The site considered here on N-acetylmuramoyl-L-alanine amidase poses a problem of mixed chemistry. Acidic and basic side chains, exposed loop backbone and hydrophobic residues share one surface, and a binder must fit them all while compensating polar groups for the water it displaces.

Target sequence: MTTFSLHRGARWIGIACTATTLLHAAVSPASALAAGPRVALDAGHSPAQPGARSAGGAPEHRFNTTLRARVADDLRAAGASVAYTAGDDEEIALQARSSRVPDADLFVSLHHDSMQQAYIDAGRQREFHGFAIFVSARNPDYQQSLRCAKAIGARLRAAGQQPSLYHAEPIRGENRPIIDGTLGIHRFDDLVVLRTARMPALLIEAGVIANPDEEARLQQPATVARVAGAISAGVLDCSRTASRL

Starting design, a 64-residue minibinder: MSDDDDLEALAEYLVHKYGFELDDYGRPKPTEKSKRHFDLEEPEQRFSSPKALALLAKVVKELE

All structures and binding effects were computational predictions, and none was measured experimentally. Each candidate carried mutations in the binder and was compared with the working design, the best obtained up to that point.

## Candidate 1

D to Q at position 39 made predicted binding much weaker. Binder D39, in a loop, had rested against target G51 and hydrogen-bonded to its backbone. The candidate had no reliable bound structure, but a longer, neutral side chain may have suited this close approach poorly.

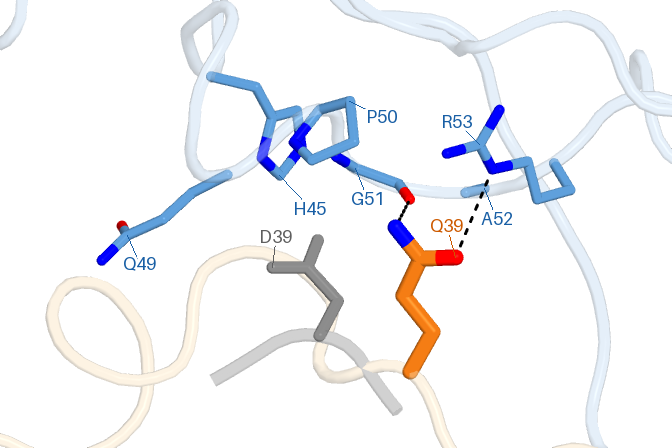
D to Q at position 39, with the old side chain gray, the new one orange, and target H45, Q49, P50, G51, A52 and R53 blue. Here and below, any dashes link polar atoms that lie close in one sampled model; the discussion ignores those that don't recur across predictions.

## Candidate 2

Q to W at position 45 was computed to be highly unfavorable. In helix 3, binder Q45 had lain against target L94, L191 and V193 and hydrogen-bonded to the backbone of V192 and V193. No convincing complex emerged with tryptophan, which adds bulk and probably could not reproduce the amide's bonds.

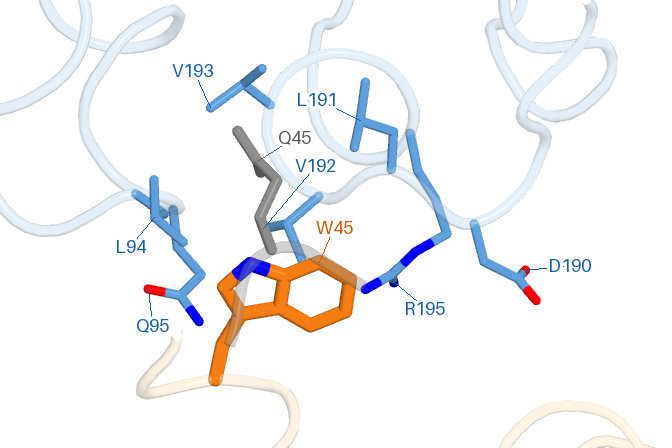
Q to W at position 45, overlaid on the earlier pose beside target L94, L191, V192 and V193.

## Candidate 3

With E to S at position 42, the candidate scored far below the working design. Binder E42, in helix 3, had touched and hydrogen-bonded to target H45 while lying near the like-charged E60. The new binding mode was uncertain, but the loss of reach may have outweighed any relief of repulsion.

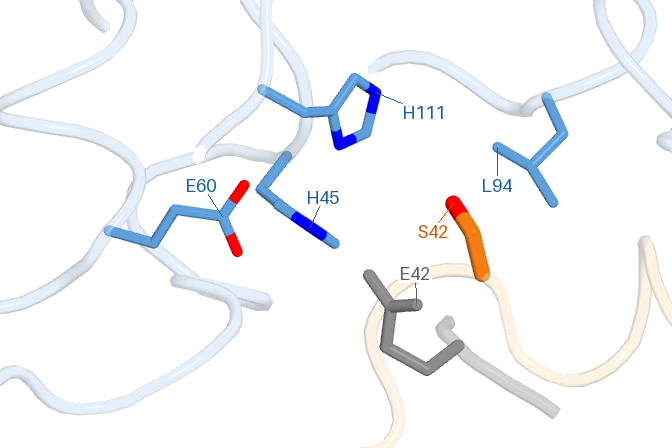
E to S at position 42, overlaid on the earlier pose beside target H45, E60, L94 and H111.

## Candidate 4

H to R at position 16 was predicted to be very harmful. Binder H16, in helix 1, had contacted target Q116 and I171 and shared a main-chain hydrogen bond with Q117. The candidate could not be placed reliably, possibly because this spot suited a compact ring better than a long cation.

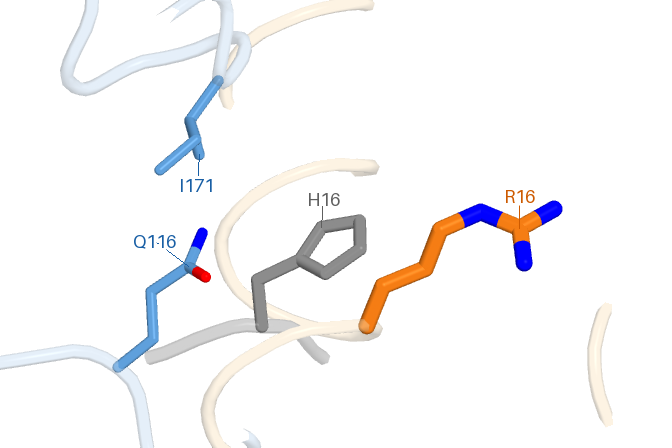
H to R at position 16, overlaid on the earlier pose beside target Q116 and I171.

## Candidate 5

H to R at position 37 made predicted binding stronger. From helix 2, binder H37 had only grazed target R53 and Q117. Arginine hydrogen-bonded to target S114, Q117 and the backbone of M115 and leaned on I120, while binder E41 gained contact with target Q49. Arginine's length and multiple donors probably let it engage groups beyond histidine's reach. The mutation was carried forward.

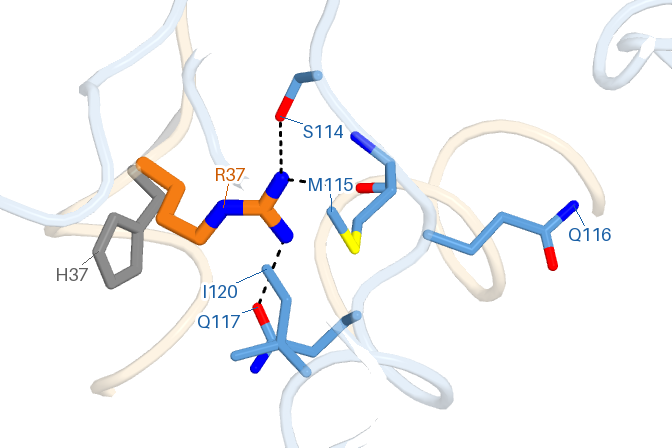
H to R at position 37, with target S114, M115, Q116, Q117 and I120.

## Candidate 6

K to I at position 17 was expected to hurt binding severely. In helix 1, binder K17 had formed a salt bridge with target E174 and a main-chain hydrogen bond with Q117. Isoleucine cannot form an ion pair, a plausible cause, although the candidate's placement was too uncertain to confirm it.

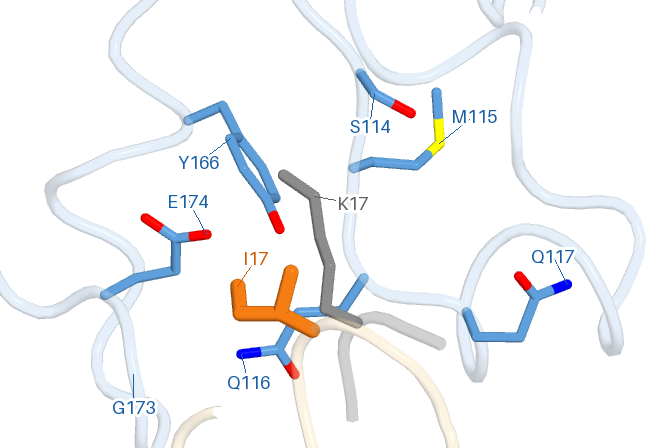
K to I at position 17, with target M115, Q116, Q117 and E174.

## Candidate 7

Together, D to Q at position 39 and E to M at position 41 scored far below the working design. Binder E41, in helix 3, had hydrogen-bonded to target H45 and paired with R97, roles for which methionine is ill equipped. No dependable complex was obtained. Because the mutation beside target G51 had already scored poorly alone, methionine's own cost remained unknown.

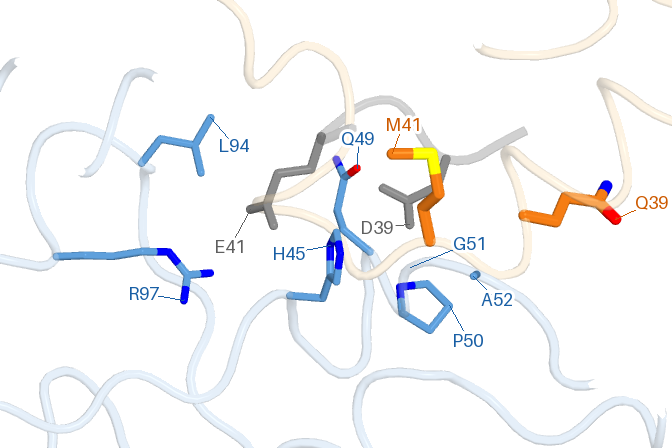
D to Q at position 39 and E to M at position 41, overlaid on the earlier pose beside target H45, Q49, G51, L94 and R97.

## Candidate 8

Y to E at position 13, combined with D to L at position 39, was computed to be strongly unfavorable. Binder Y13, in helix 1, had rested on target G173 and E174, where a glutamate might be repelled. Leucine also lacks the carboxylate that had bonded to target G51. The bound arrangement was unresolved, and this candidate could not separate the two effects.

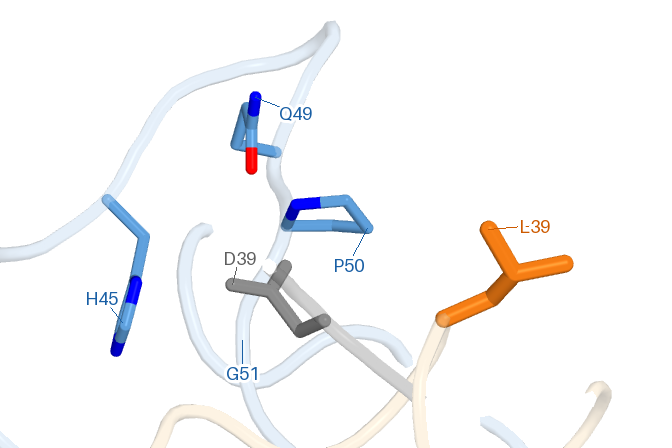
D to L at position 39, overlaid on the earlier pose beside target H45, Q49, P50 and G51.

## Candidate 9

On its own, D to L at position 39 left predicted binding much weaker. Leucine lost the hydrogen bond to target G51 and merely brushed Q49. Binder L40 and E41 now contacted target G51, but E41 lost its hydrogen bonds and packing with target H45. This suggested that aspartate had helped position the neighboring binder residues.

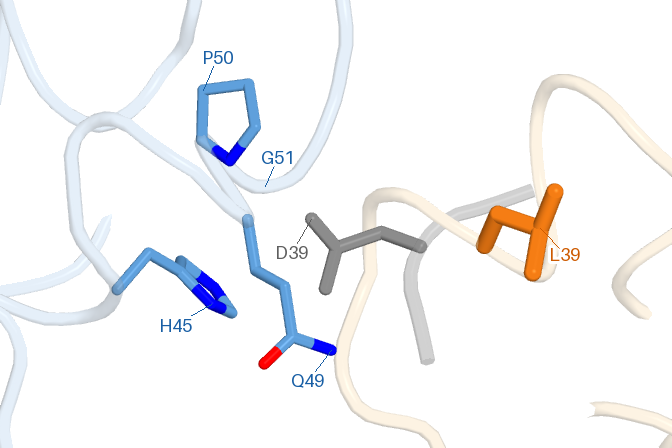
D to L at position 39, with target H45, Q49, P50 and G51.

## Candidate 10

Pairing D to L at position 39 with Q to F at position 45 was predicted to be very harmful. Both mutations removed polar side chains that had bonded to target backbone, at G51 and at V192 and V193 respectively. No trustworthy structure resulted, and the leucine alone could have accounted for the decline.

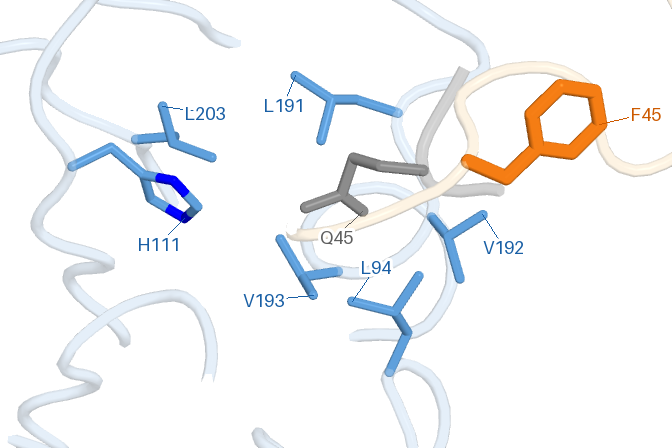
Q to F at position 45, overlaid on the earlier pose beside target L94, L191, V192 and V193.

## Candidate 11

With A to E at position 9 and P to S at position 43, the candidate scored above the working design. In helix 1, binder E9 kept alanine's contact with target R172, reached G173 and formed a salt bridge with R176. Position 43 had no persistent target contact before or after, although replacing proline may have altered helix 3.

Elsewhere, binder D39 lost its hydrogen bond to target G51 and lay near the acidic E60, while binder E41 lost some of its contacts with target H45. The new ion pair may have outweighed these costs, but neither mutation was tested alone. Both were carried forward.

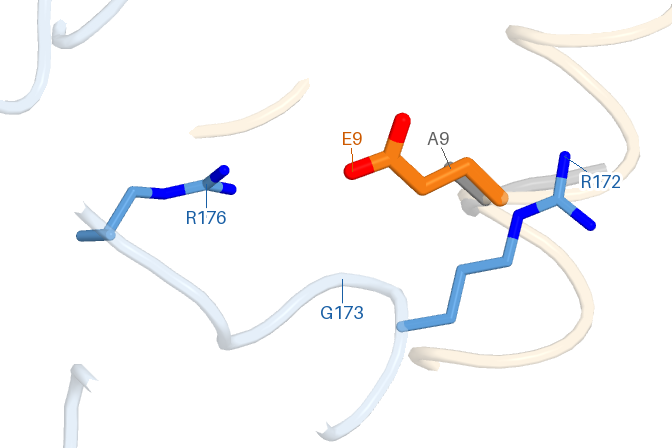
A to E at position 9, with target R172, G173 and R176.

## Candidate 12

E to V at position 41 was expected to hurt binding greatly. Binder E41 had hydrogen-bonded to target H45, formed a salt bridge with R97 and touched Q49 and L94. The candidate could not be positioned with confidence, plausibly because a short, nonpolar valine could supply neither polar interaction.

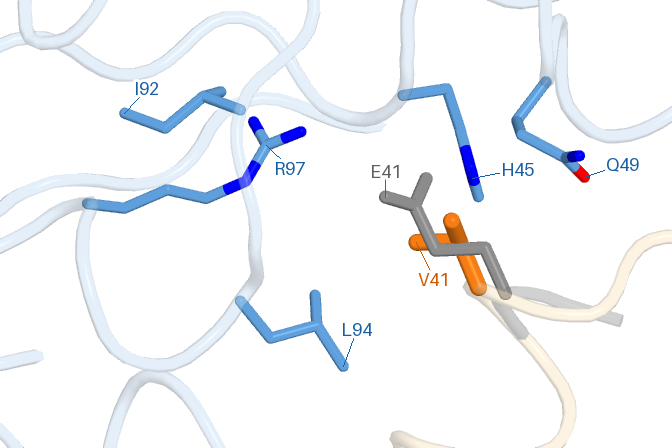
E to V at position 41, with target H45, Q49, I92, L94 and R97.

## Candidate 13

After E to Y at position 42, predicted binding was far weaker. Binder E42 by then lay near the like-charged target E205, and tyrosine made only glancing contact with target H45 and H167. Binder K17 and E41 gained contacts, but E8 lost its salt bridge to target R172, and binder E9 its packing against target R172 and G173. The bulky ring may have shifted the binder at the expense of these helix 1 interactions.

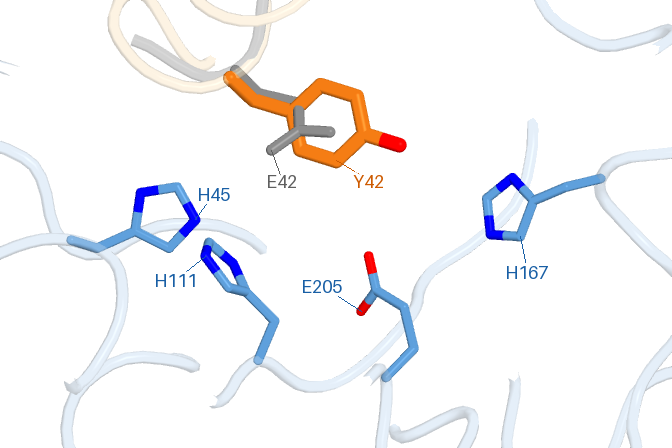
E to Y at position 42, with target H45, H111, H167 and E205.

## Candidate 14

G to N at position 19 and R to N at position 46 were jointly computed to be highly unfavorable. Binder N19, in a loop, and R37 gained packing against target Q117. Binder N46 still touched target F188 but lacked arginine's salt bridge to E174, and binder E9 and Y13 lost contacts along the same target loop. The missing ion pair was a likely contributor, though it was not isolated.

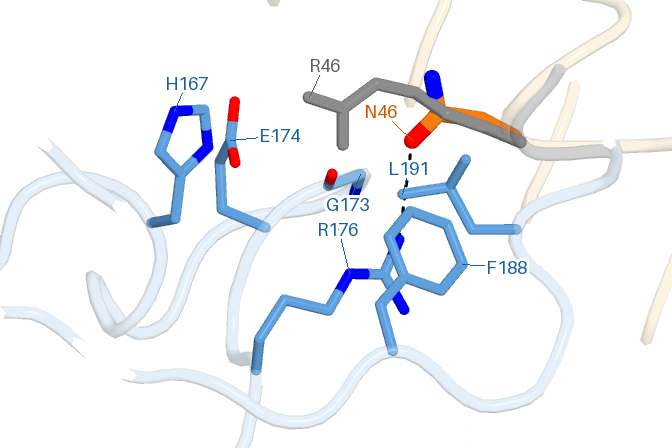
R to N at position 46, with target E174, R176 and F188.

## Candidate 15

R to N at position 27 was predicted to be harmless, with no clear gain. Neither residue at this position in strand 2 made lasting contact with the target, consistent with the neutral result. The mutation was not retained.

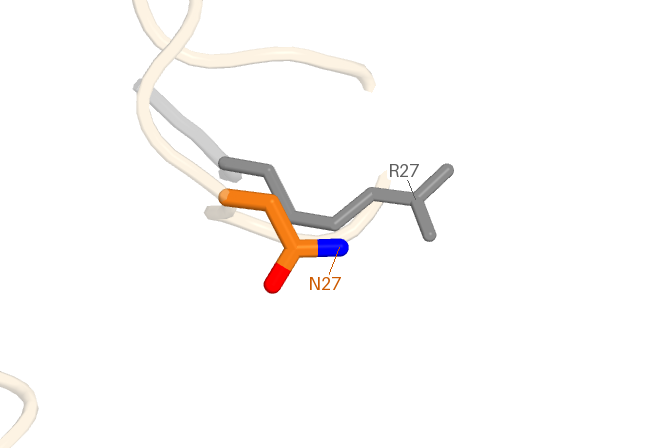
R to N at position 27, with no target residue near enough to be drawn.

## Candidate 16

D to E at position 5 scored about level with the working design. Both acids only skimmed target R172 from helix 1, so the extra methylene apparently added nothing useful. Aspartate was kept.

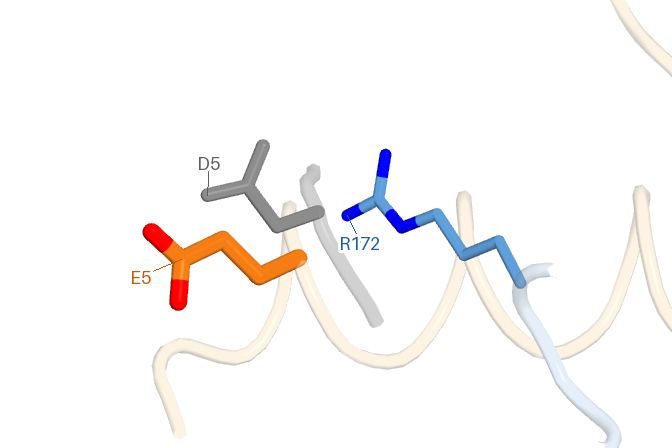
D to E at position 5, with target R172.

## Candidate 17

H to R at position 16, together with E to M at position 44, made predicted binding much weaker. Binder R16 hydrogen-bonded to target Q116 and contacted R172 in place of I171. Meanwhile, binder E9 lost its packing and its salt bridge to target R176, perhaps because arginine disturbed that basic loop. Position 44, in helix 3, remained marginal to target L94 and V192, but a contribution from methionine could not be excluded.

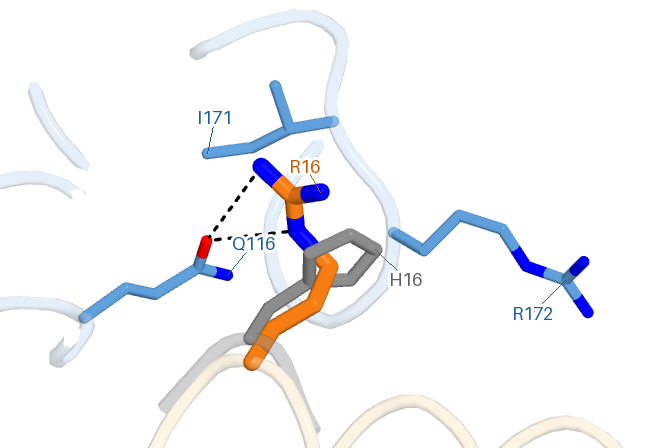
H to R at position 16, with target Q116, I171 and R172.

## Candidate 18

The combination of H to R at position 16 and K to A at position 58 was computed to be unfavorable. Binder R16 preserved histidine's contacts and added a hydrogen bond to target Q116, while binder Y13 lost contact with target E174. Position 58, in helix 4, had no stable target contact in either form. These contacts did not fully explain the decline, though every candidate carrying R16 had scored below its working design.

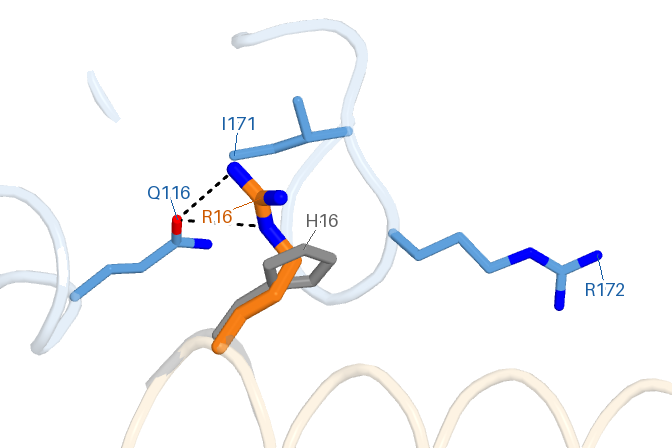
H to R at position 16, shown beside target Q116, I171 and R172.

## Final design and site preferences

Candidate 11 was the best overall, with predicted binding far stronger than that of the starting design and a confidently modelled interface. It carried A to E at position 9, H to R at position 37 and P to S at position 43.

Final sequence: MSDDDDLEELAEYLVHKYGFELDDYGRPKPTEKSKRRFDLEESEQRFSSPKALALLAKVVKELE

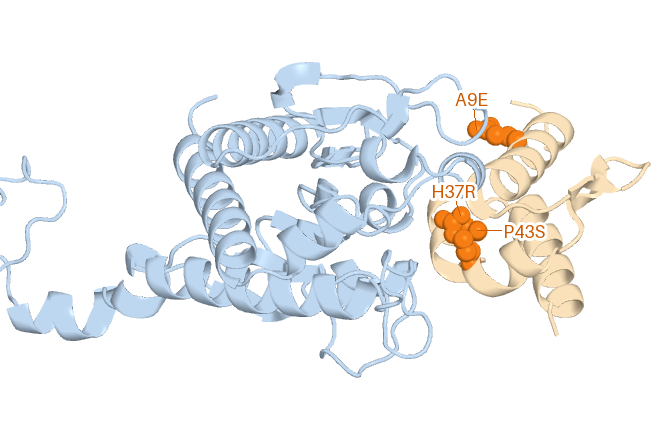
The final complex, with the target pale blue, the binder pale orange and the side chains that differ from the start as orange spheres.

The predictions favored a largely polar binder that matched local charges and hydrogen-bonded to exposed target backbone. In helix 1, this meant acids at positions 8, 9 and 12 facing target R172 and R176, with E9 supported only in combination with S43. It also meant keeping the ring of binder Y13 against target G173 and E174, histidine at 16 against target I171, and lysine at 17 along target M115 to Q117. In helix 2, binder K33 paired with target D121, and a long hydrogen-bond donor at 37 gave the only gain traced to a single mutation.

Further along the binder, the predictions favored a short acid at 39 beside target G51, glutamate at 41 for target H45 and R97, and glutamine at 45 for the backbone of target V192 and V193. The best design also kept arginine at 46 against target E174 and F188, and glutamate at 42 outscored serine and tyrosine despite nearby target acids. The predictions argued against arginine at 16, glutamine at 39, and hydrophobic replacements for the polar side chains at 17, 39, 41 and 45, even where hydrophobic target residues lay close by.